Side-chain requirements of a nanobody directed at a bacterial phage-related protein

A surface that mixes exposed backbone, charged groups and hydrocarbon poses a chemical problem: a binder must cover the nonpolar parts while replacing the hydrogen bonds that the polar parts made to water. The site examined here, on a phage-related protein from bacteria, presented such a mixture across strands, helices and loops. All structures and binding effects described below were computed, and none was measured in the laboratory.

Target sequence: MKREVWHMIILSIQEYDGLSEFELFLNKVSGKLAASICKKFHAYTELNDIYSCNSLKILKPKIWGYKGTIYKLRVDCGKESARVLFVKMANDNIVLLHGFVKKTRKTPSKDAKIAMANLERLKNNVEVTELPLTKYSF

Starting nanobody sequence: EVQLLESGGGEVQPGGSLRLSCAASGFTFDRSSMHWYRQAPGKQREWVSTIRISGSAYYAESVKGRFTISRDNAKNTLYLQMSSLRAEDTAVYYCARIKGYPEDGYVWGQGTLVTVKP

Co-folded model of the target and the binder:
Amino acid sequence: MKREVWHMIILSIQEYDGLSEFELFLNKVSGKLAASICKKFHAYTELNDIYSCNSLKILKPKIWGYKGTIYKLRVDCGKESARVLFVKMANDNIVLLHGFVKKTRKTPSKDAKIAMANLERLKNNVEVTELPLTKYSF
Amino acid sequence: EVQLLESGGGEVQPGGSLRLSCAASGFTFDRSSMHWYRQAPGKQREWVSTIRISGSAYYAESVKGRFTISRDNAKNTLYLQMSSLRAEDTAVYYCARIKGYPEDGYVWGQGTLVTVKP
């Protein structure tokens, strides 16, 4: 049995006092969708593994013209579907860059640009804080 | 500026106890997971314990049942209660928080030395 380390932390950009940026997104979507997103990430922190999930894709760097690897996670809740864009950190932690409710099959240019801009903010050391997953059970 | 200042290290006999403290400033402490790491002479720095903002605590197998991580958000202070200390617990102990995007790793304190005398 492989030794497991139960320390995966889900982080969000915290530039201003109050809610972190991903919390603002969670407050704008339906309570059921927000709860589904948080439950899915909570499960990943307990498994210490998100990368085996078949709902995970990459925002292709060559298509979008950025350096790095932005992951895109699909979260379904009934008829609603969301996408969560995030990056991996060195210690298996992740930073959620942006979320959006899916309206089309392709990633909208607006949402991809927001995620890429937030990746640049991370590269410039914007503060990150832990997402309070249990708070968002709306 | 982020600052982490560990204290409470010292010499102790096998089976003894110590309580480490980490005073934190320059970031949103109550919204940050906090970590303890340690580094024994000639070895790589290793993870010891993590406490989430929910209060959930996690431990390396080698310290489980002997060490307790806790936090006081009103004082911006992280703690490590160590008991049943052994010679192999001799190390410099570091308080840590995640710094940012992956290549930055953690922000570390200066460390506090714990010596368990044989």

Residues were numbered sequentially along each chain, without an antibody numbering scheme. Every mutation was made in the nanobody, and each design was compared with the parent sequence, meaning the best design up to that point.

(1) Per the predictions, R31S in CDR1 appeared to compromise binding. The arginine had formed a salt bridge with target E23, hydrogen-bonded to target Q14 and rested against target T129, while its backbone paired with that of target E130. The serine variant could not be placed reliably on the target, plausibly because so short a side chain could not span these partners.

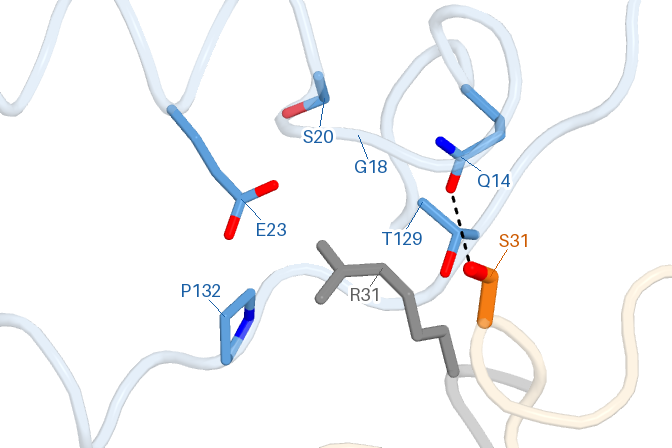
R31S is shown with the old side chain in gray, the new one in orange and target Q14, G18, S20, E23, T129 and P132 in blue. Dashes in these pictures mark polar contacts in a single prediction; some don't hold up in repeat predictions, and the text doesn't count them.

(2) In the S33G variant, predicted recognition of the target was poorer. This CDR1 serine had lain against target I9 and hydrogen-bonded to target E130. No dependable arrangement emerged with glycine, which removed the side chain and may also have loosened the loop.

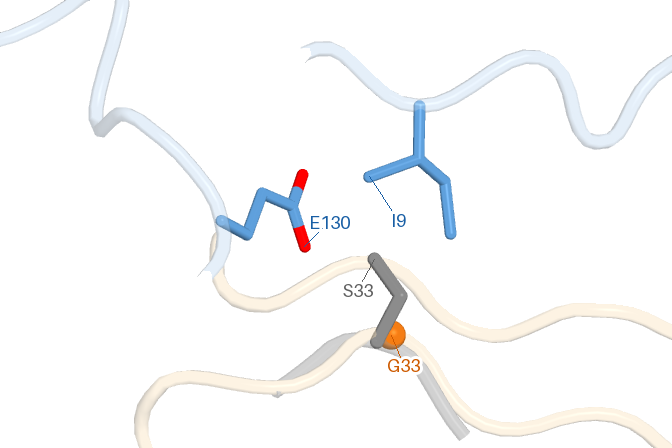
S33G is shown with target I9 and E130.

(3) R31N amounted to a large downgrade to modelled binding, and the position of the nanobody became uncertain. Asparagine could form hydrogen bonds but lacked the reach and positive charge that arginine had offered target E23, suggesting that polarity alone was insufficient here.

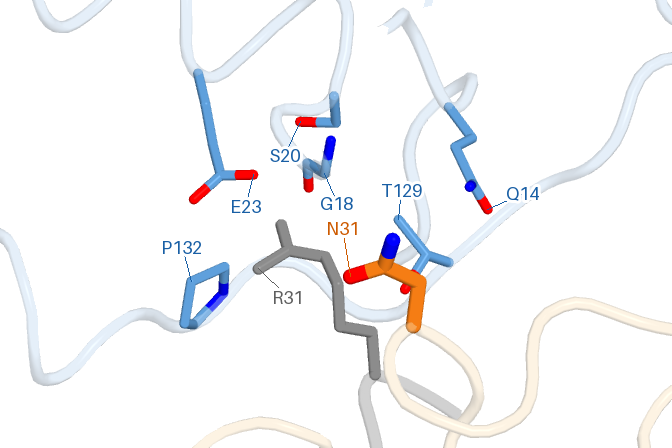
R31N is shown among target Q14, G18, S20, E23, T129 and P132.

(4) For binding to the target, S32H was predicted to be beneficial. The CDR1 serine had made no persistent contact, whereas histidine hydrogen-bonded to the backbone of target V128. Nanobody S33 gained a backbone hydrogen bond to target E130, and nanobody T50 met target W6. Closer engagement of the target strand may have outweighed the loss of hydrogen bonds from nanobody T28 to target E127 and from nanobody R31 to target Q14. S32H was carried forward.

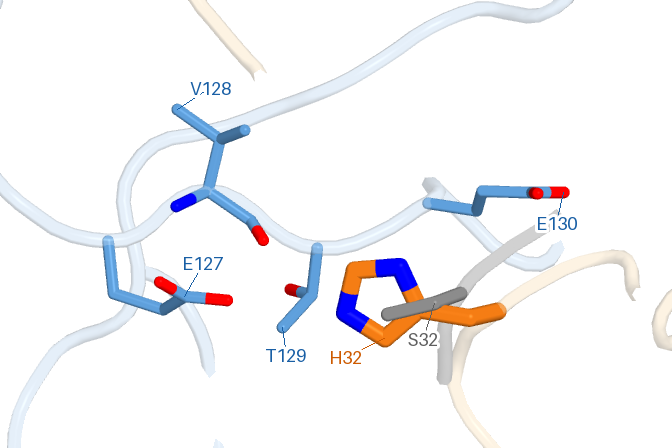
S32H is shown beside target E127, V128, T129 and E130.

(5) In terms of computed binding, P102N was an improvement over the parent sequence. The CDR3 proline had lacked a stable partner. Asparagine hydrogen-bonded to target N125 and to the backbone of target L122 and K123, and also leaned against K123. Its amide probably suited the polar groups exposed at this helix end, although nanobody T50 and Y58 lost contact with target W6. P102N joined the parent sequence.

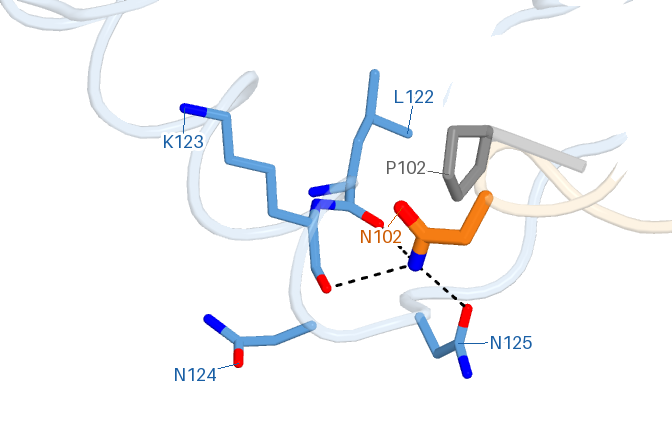
P102N is shown with target L122, K123, N124 and N125.

(6) According to the modelling, H32R appeared to weaken binding. Arginine kept the hydrogen bond to the backbone of target V128 and added a salt bridge with target E127. Elsewhere, nanobody Y101 gained contact with target K123, while nanobody I98 parted from target L11. The lost hydrophobic contact may have mattered more than the new charge pair, but the contacts gave no clear explanation. Histidine was retained.

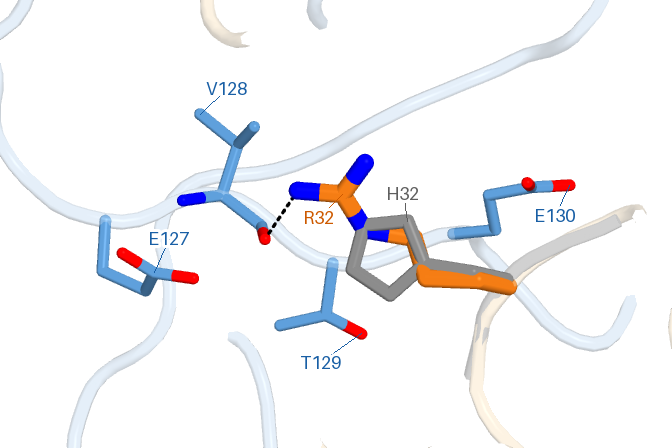
H32R is shown alongside target E127, V128, T129 and E130.

(7) In the R52T variant, predicted recognition of the target was far better. The CDR2 arginine had hydrogen-bonded to the backbone of target M8, whereas threonine only grazed target I9 and E130. Nanobody I53 gained a backbone hydrogen bond to target E130, nanobody R97 a salt bridge with target E127, and nanobody Y101 contact with target K123, although some contacts of nanobody S33, W47 and N102 lapsed. The compact side chain may have let its neighbours settle more favorably. R52T was carried forward.

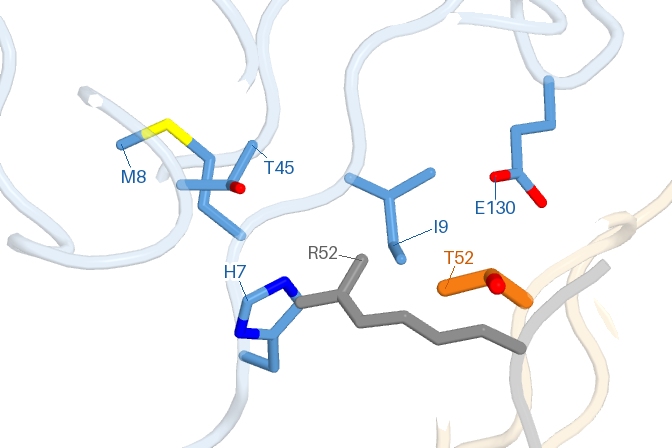
R52T is shown with target H7, M8, I9, T45 and E130.

(8) S33A could be regarded as a neutral mutation for predicted binding. Like serine, alanine touched target I9 and bonded through its backbone to target E130, so the hydroxyl seemed dispensable. Nanobody N102 gained contact with target K123, while the salt bridges from nanobody R31 and R97 to target E23 and E127, respectively, disappeared without evident net cost. The parent sequence kept serine.

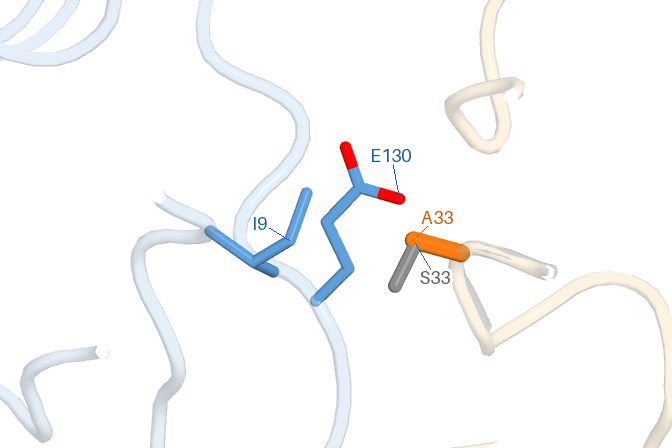
S33A is shown next to target I9 and E130.

(9) For binding to the target, S33H was predicted to be severely harmful. No trustworthy complex was obtained, but the close fit of serine against target I9 and E130 suggested that there was too little room for an imidazole ring.

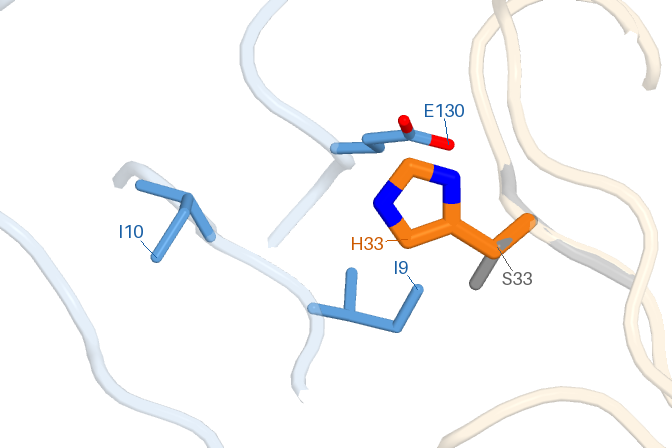
S33H is overlaid on the pose of the parent sequence, with target I9, I10 and E130.

(10) In terms of modelled binding, G100N was neither a gain nor a loss relative to the parent sequence. The CDR3 glycine had brushed target M89 and V128, and asparagine instead rested on target N125. Nanobody S33 gained a hydrogen bond to target E130, while nanobody I98 lost contact with target I9. These changes may have offset one another, and glycine stayed.

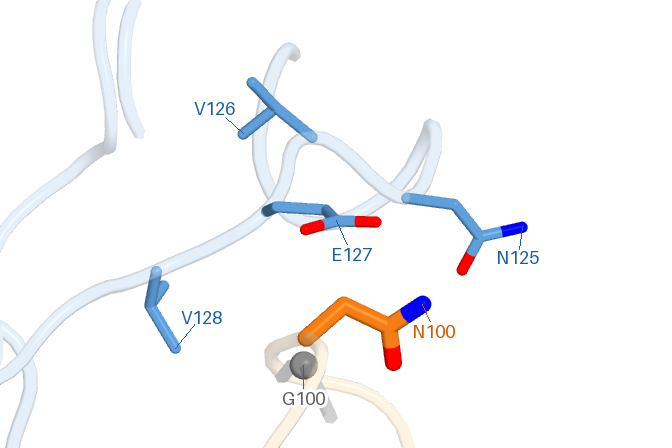
G100N is shown with target N125, V126, E127 and V128.

(11) Per the predictions, T52H appeared to compromise binding greatly. Of the light contacts that threonine had made with target I9 and E130, histidine kept only the latter. Nanobody I53 and Y58 lost their respective hydrogen bonds to target E130 and E46, and nanobody Y101 left target L119. Despite new contacts from nanobody S33 and H35, such scattered losses suggested that the ring had shifted the nanobody on the site.

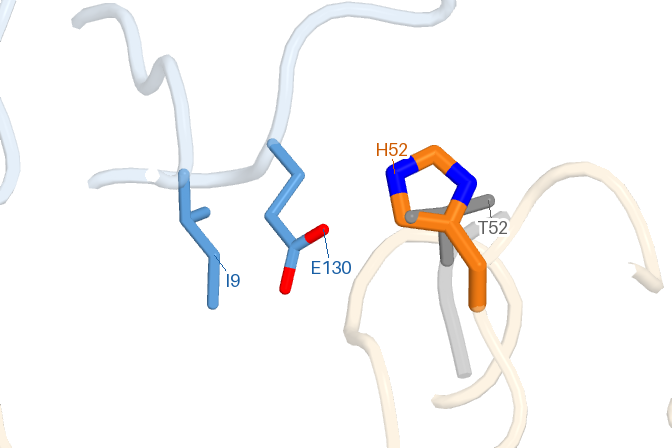
T52H is shown beside target I9 and E130.

(12) In the Y101F variant, computed recognition of the target was poorer. The CDR3 tyrosine had covered target V87, M89, L119, L122 and K123. Phenylalanine preserved the hydrophobic partners but no longer reached K123, implying that the hydroxyl was useful at the polar rim of this patch.

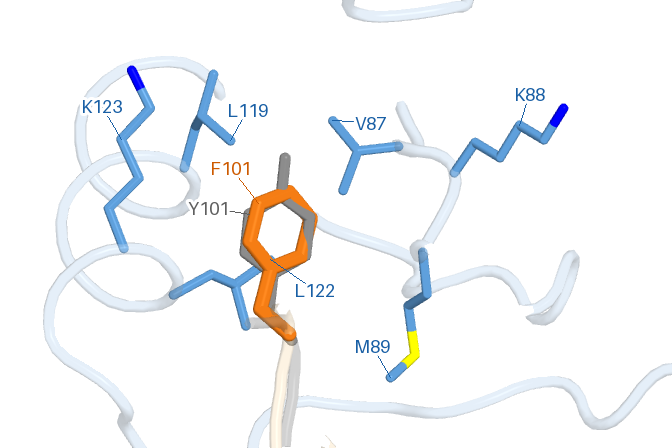
Y101F is shown among target V87, K88, M89, L119, L122 and K123.

(13) I53R in CDR2 represented a downgrade to predicted binding. Arginine kept the backbone hydrogen bond to target E130 and the packing against target E130 and P132, and it added a hydrogen bond to the E130 backbone. Nanobody R31 and R97 lost their salt bridges, but this had also happened with the neutral S33A, so the contacts left the decline unexplained.

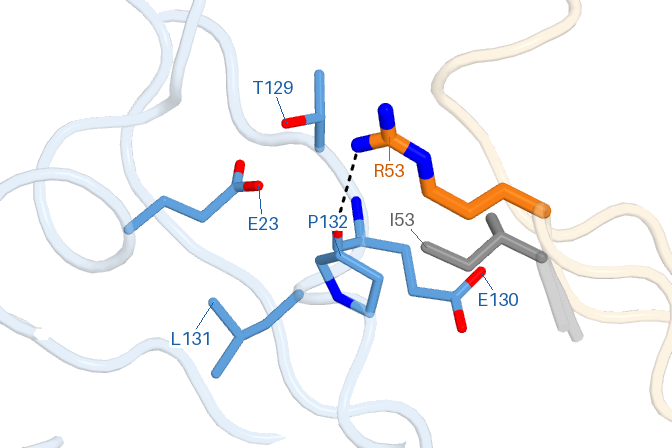
I53R is shown with target E23, T129, E130, L131 and P132.

(14) For binding to the target, T52G was computed to be very harmful. Glycine remained marginally in touch with target E130 but not with target I9. Nanobody R31 and R97 lost their salt bridges and nanobody Y58 its hydrogen bond to target E46, although nanobody R31, H32 and N102 gained other contacts. Taken with the arginine and histidine results, this suggested that threonine supplied enough bulk to support CDR2 without crowding it.

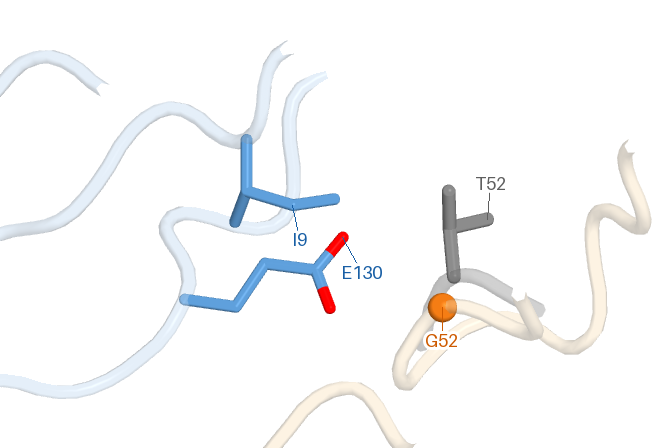
T52G is shown near target I9 and E130.

(15) In terms of expected binding, S33Y was a large step backward from the parent sequence. The variant had no well-defined placement on the target. As with histidine, the likely difficulty was fitting a ring where serine had nestled against target I9 and E130.

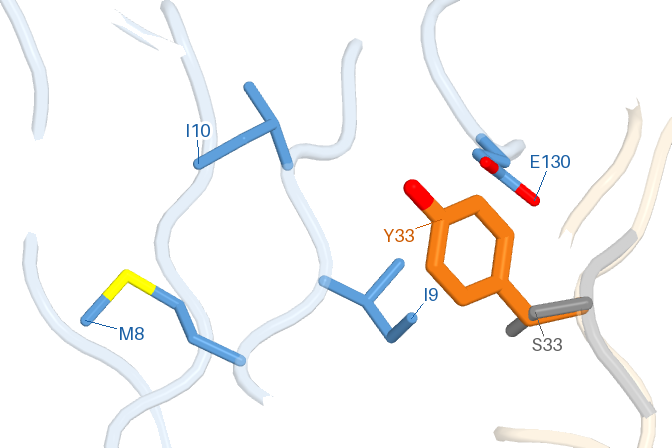
S33Y is overlaid on the pose of the parent sequence, with target M8, I9, I10 and E130.

(16) According to the modelling, R31E appeared to impair binding severely. Arginine had engaged target G18, E23, T129 and E130, whereas glutamate only skimmed E130. Nanobody S33 lost target I9, and nanobody I53 lost target P132 and its backbone hydrogen bond to target E130; new contacts from nanobody S33 and T52 did not compensate. Repulsion from target E23 probably compounded the loss of the long arginine side chain.

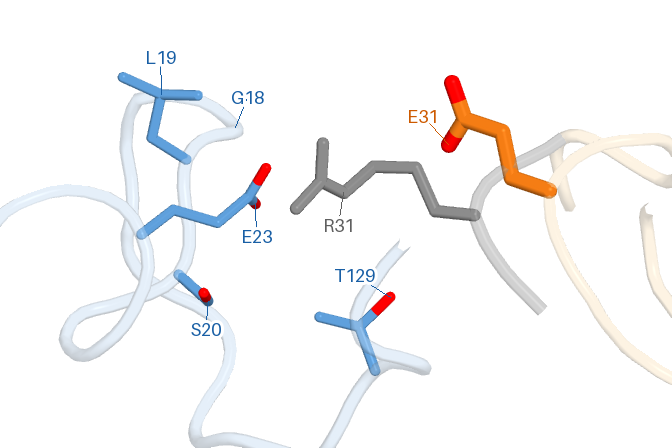
R31E is shown with target G18, L19, S20, E23 and T129.

The best design overall was design 7, which combined S32H, R52T and P102N. It had a confidently modelled interface and was predicted to bind far better than the starting nanobody.

Final sequence: EVQLLESGGGEVQPGGSLRLSCAASGFTFDRHSMHWYRQAPGKQREWVSTITISGSAYYAESVKGRFTISRDNAKNTLYLQMSSLRAEDTAVYYCARIKGYNEDGYVWGQGTLVTVKP

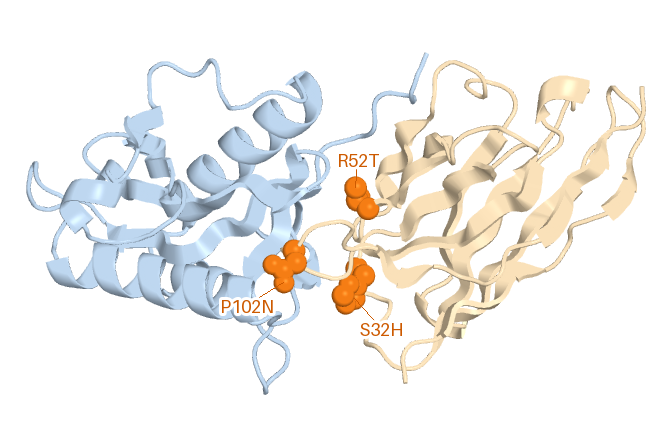
The final complex is shown with the target in pale blue, the nanobody in pale orange and the side chains that differ from the start as orange spheres.

The predictions favored a binder that engaged the target strand from V128 to E130 with CDR1 and CDR2 while covering the nearby hydrophobic surface with CDR3. In the nanobody, they preferred arginine at position 31, facing target E23, histidine at 32, and a small serine or alanine at 33. In CDR2, they favored compact threonine at 52 and isoleucine at 53, against target P132. In CDR3, they favored tyrosine at 101 over the hydrophobic patch and asparagine at 102 beside target N125, while position 100 accepted glycine or asparagine. Nanobody W47, Y58, A60, R97, I98 and Y106 also made contacts but were not varied.

The predictions disfavored shorter or acidic residues at nanobody position 31, glycine or rings at 33, arginine, histidine or glycine at 52, and removal of the hydroxyl at 101. They also disfavored arginine at 32 and 53, where an additional polar contact came with weaker predicted binding.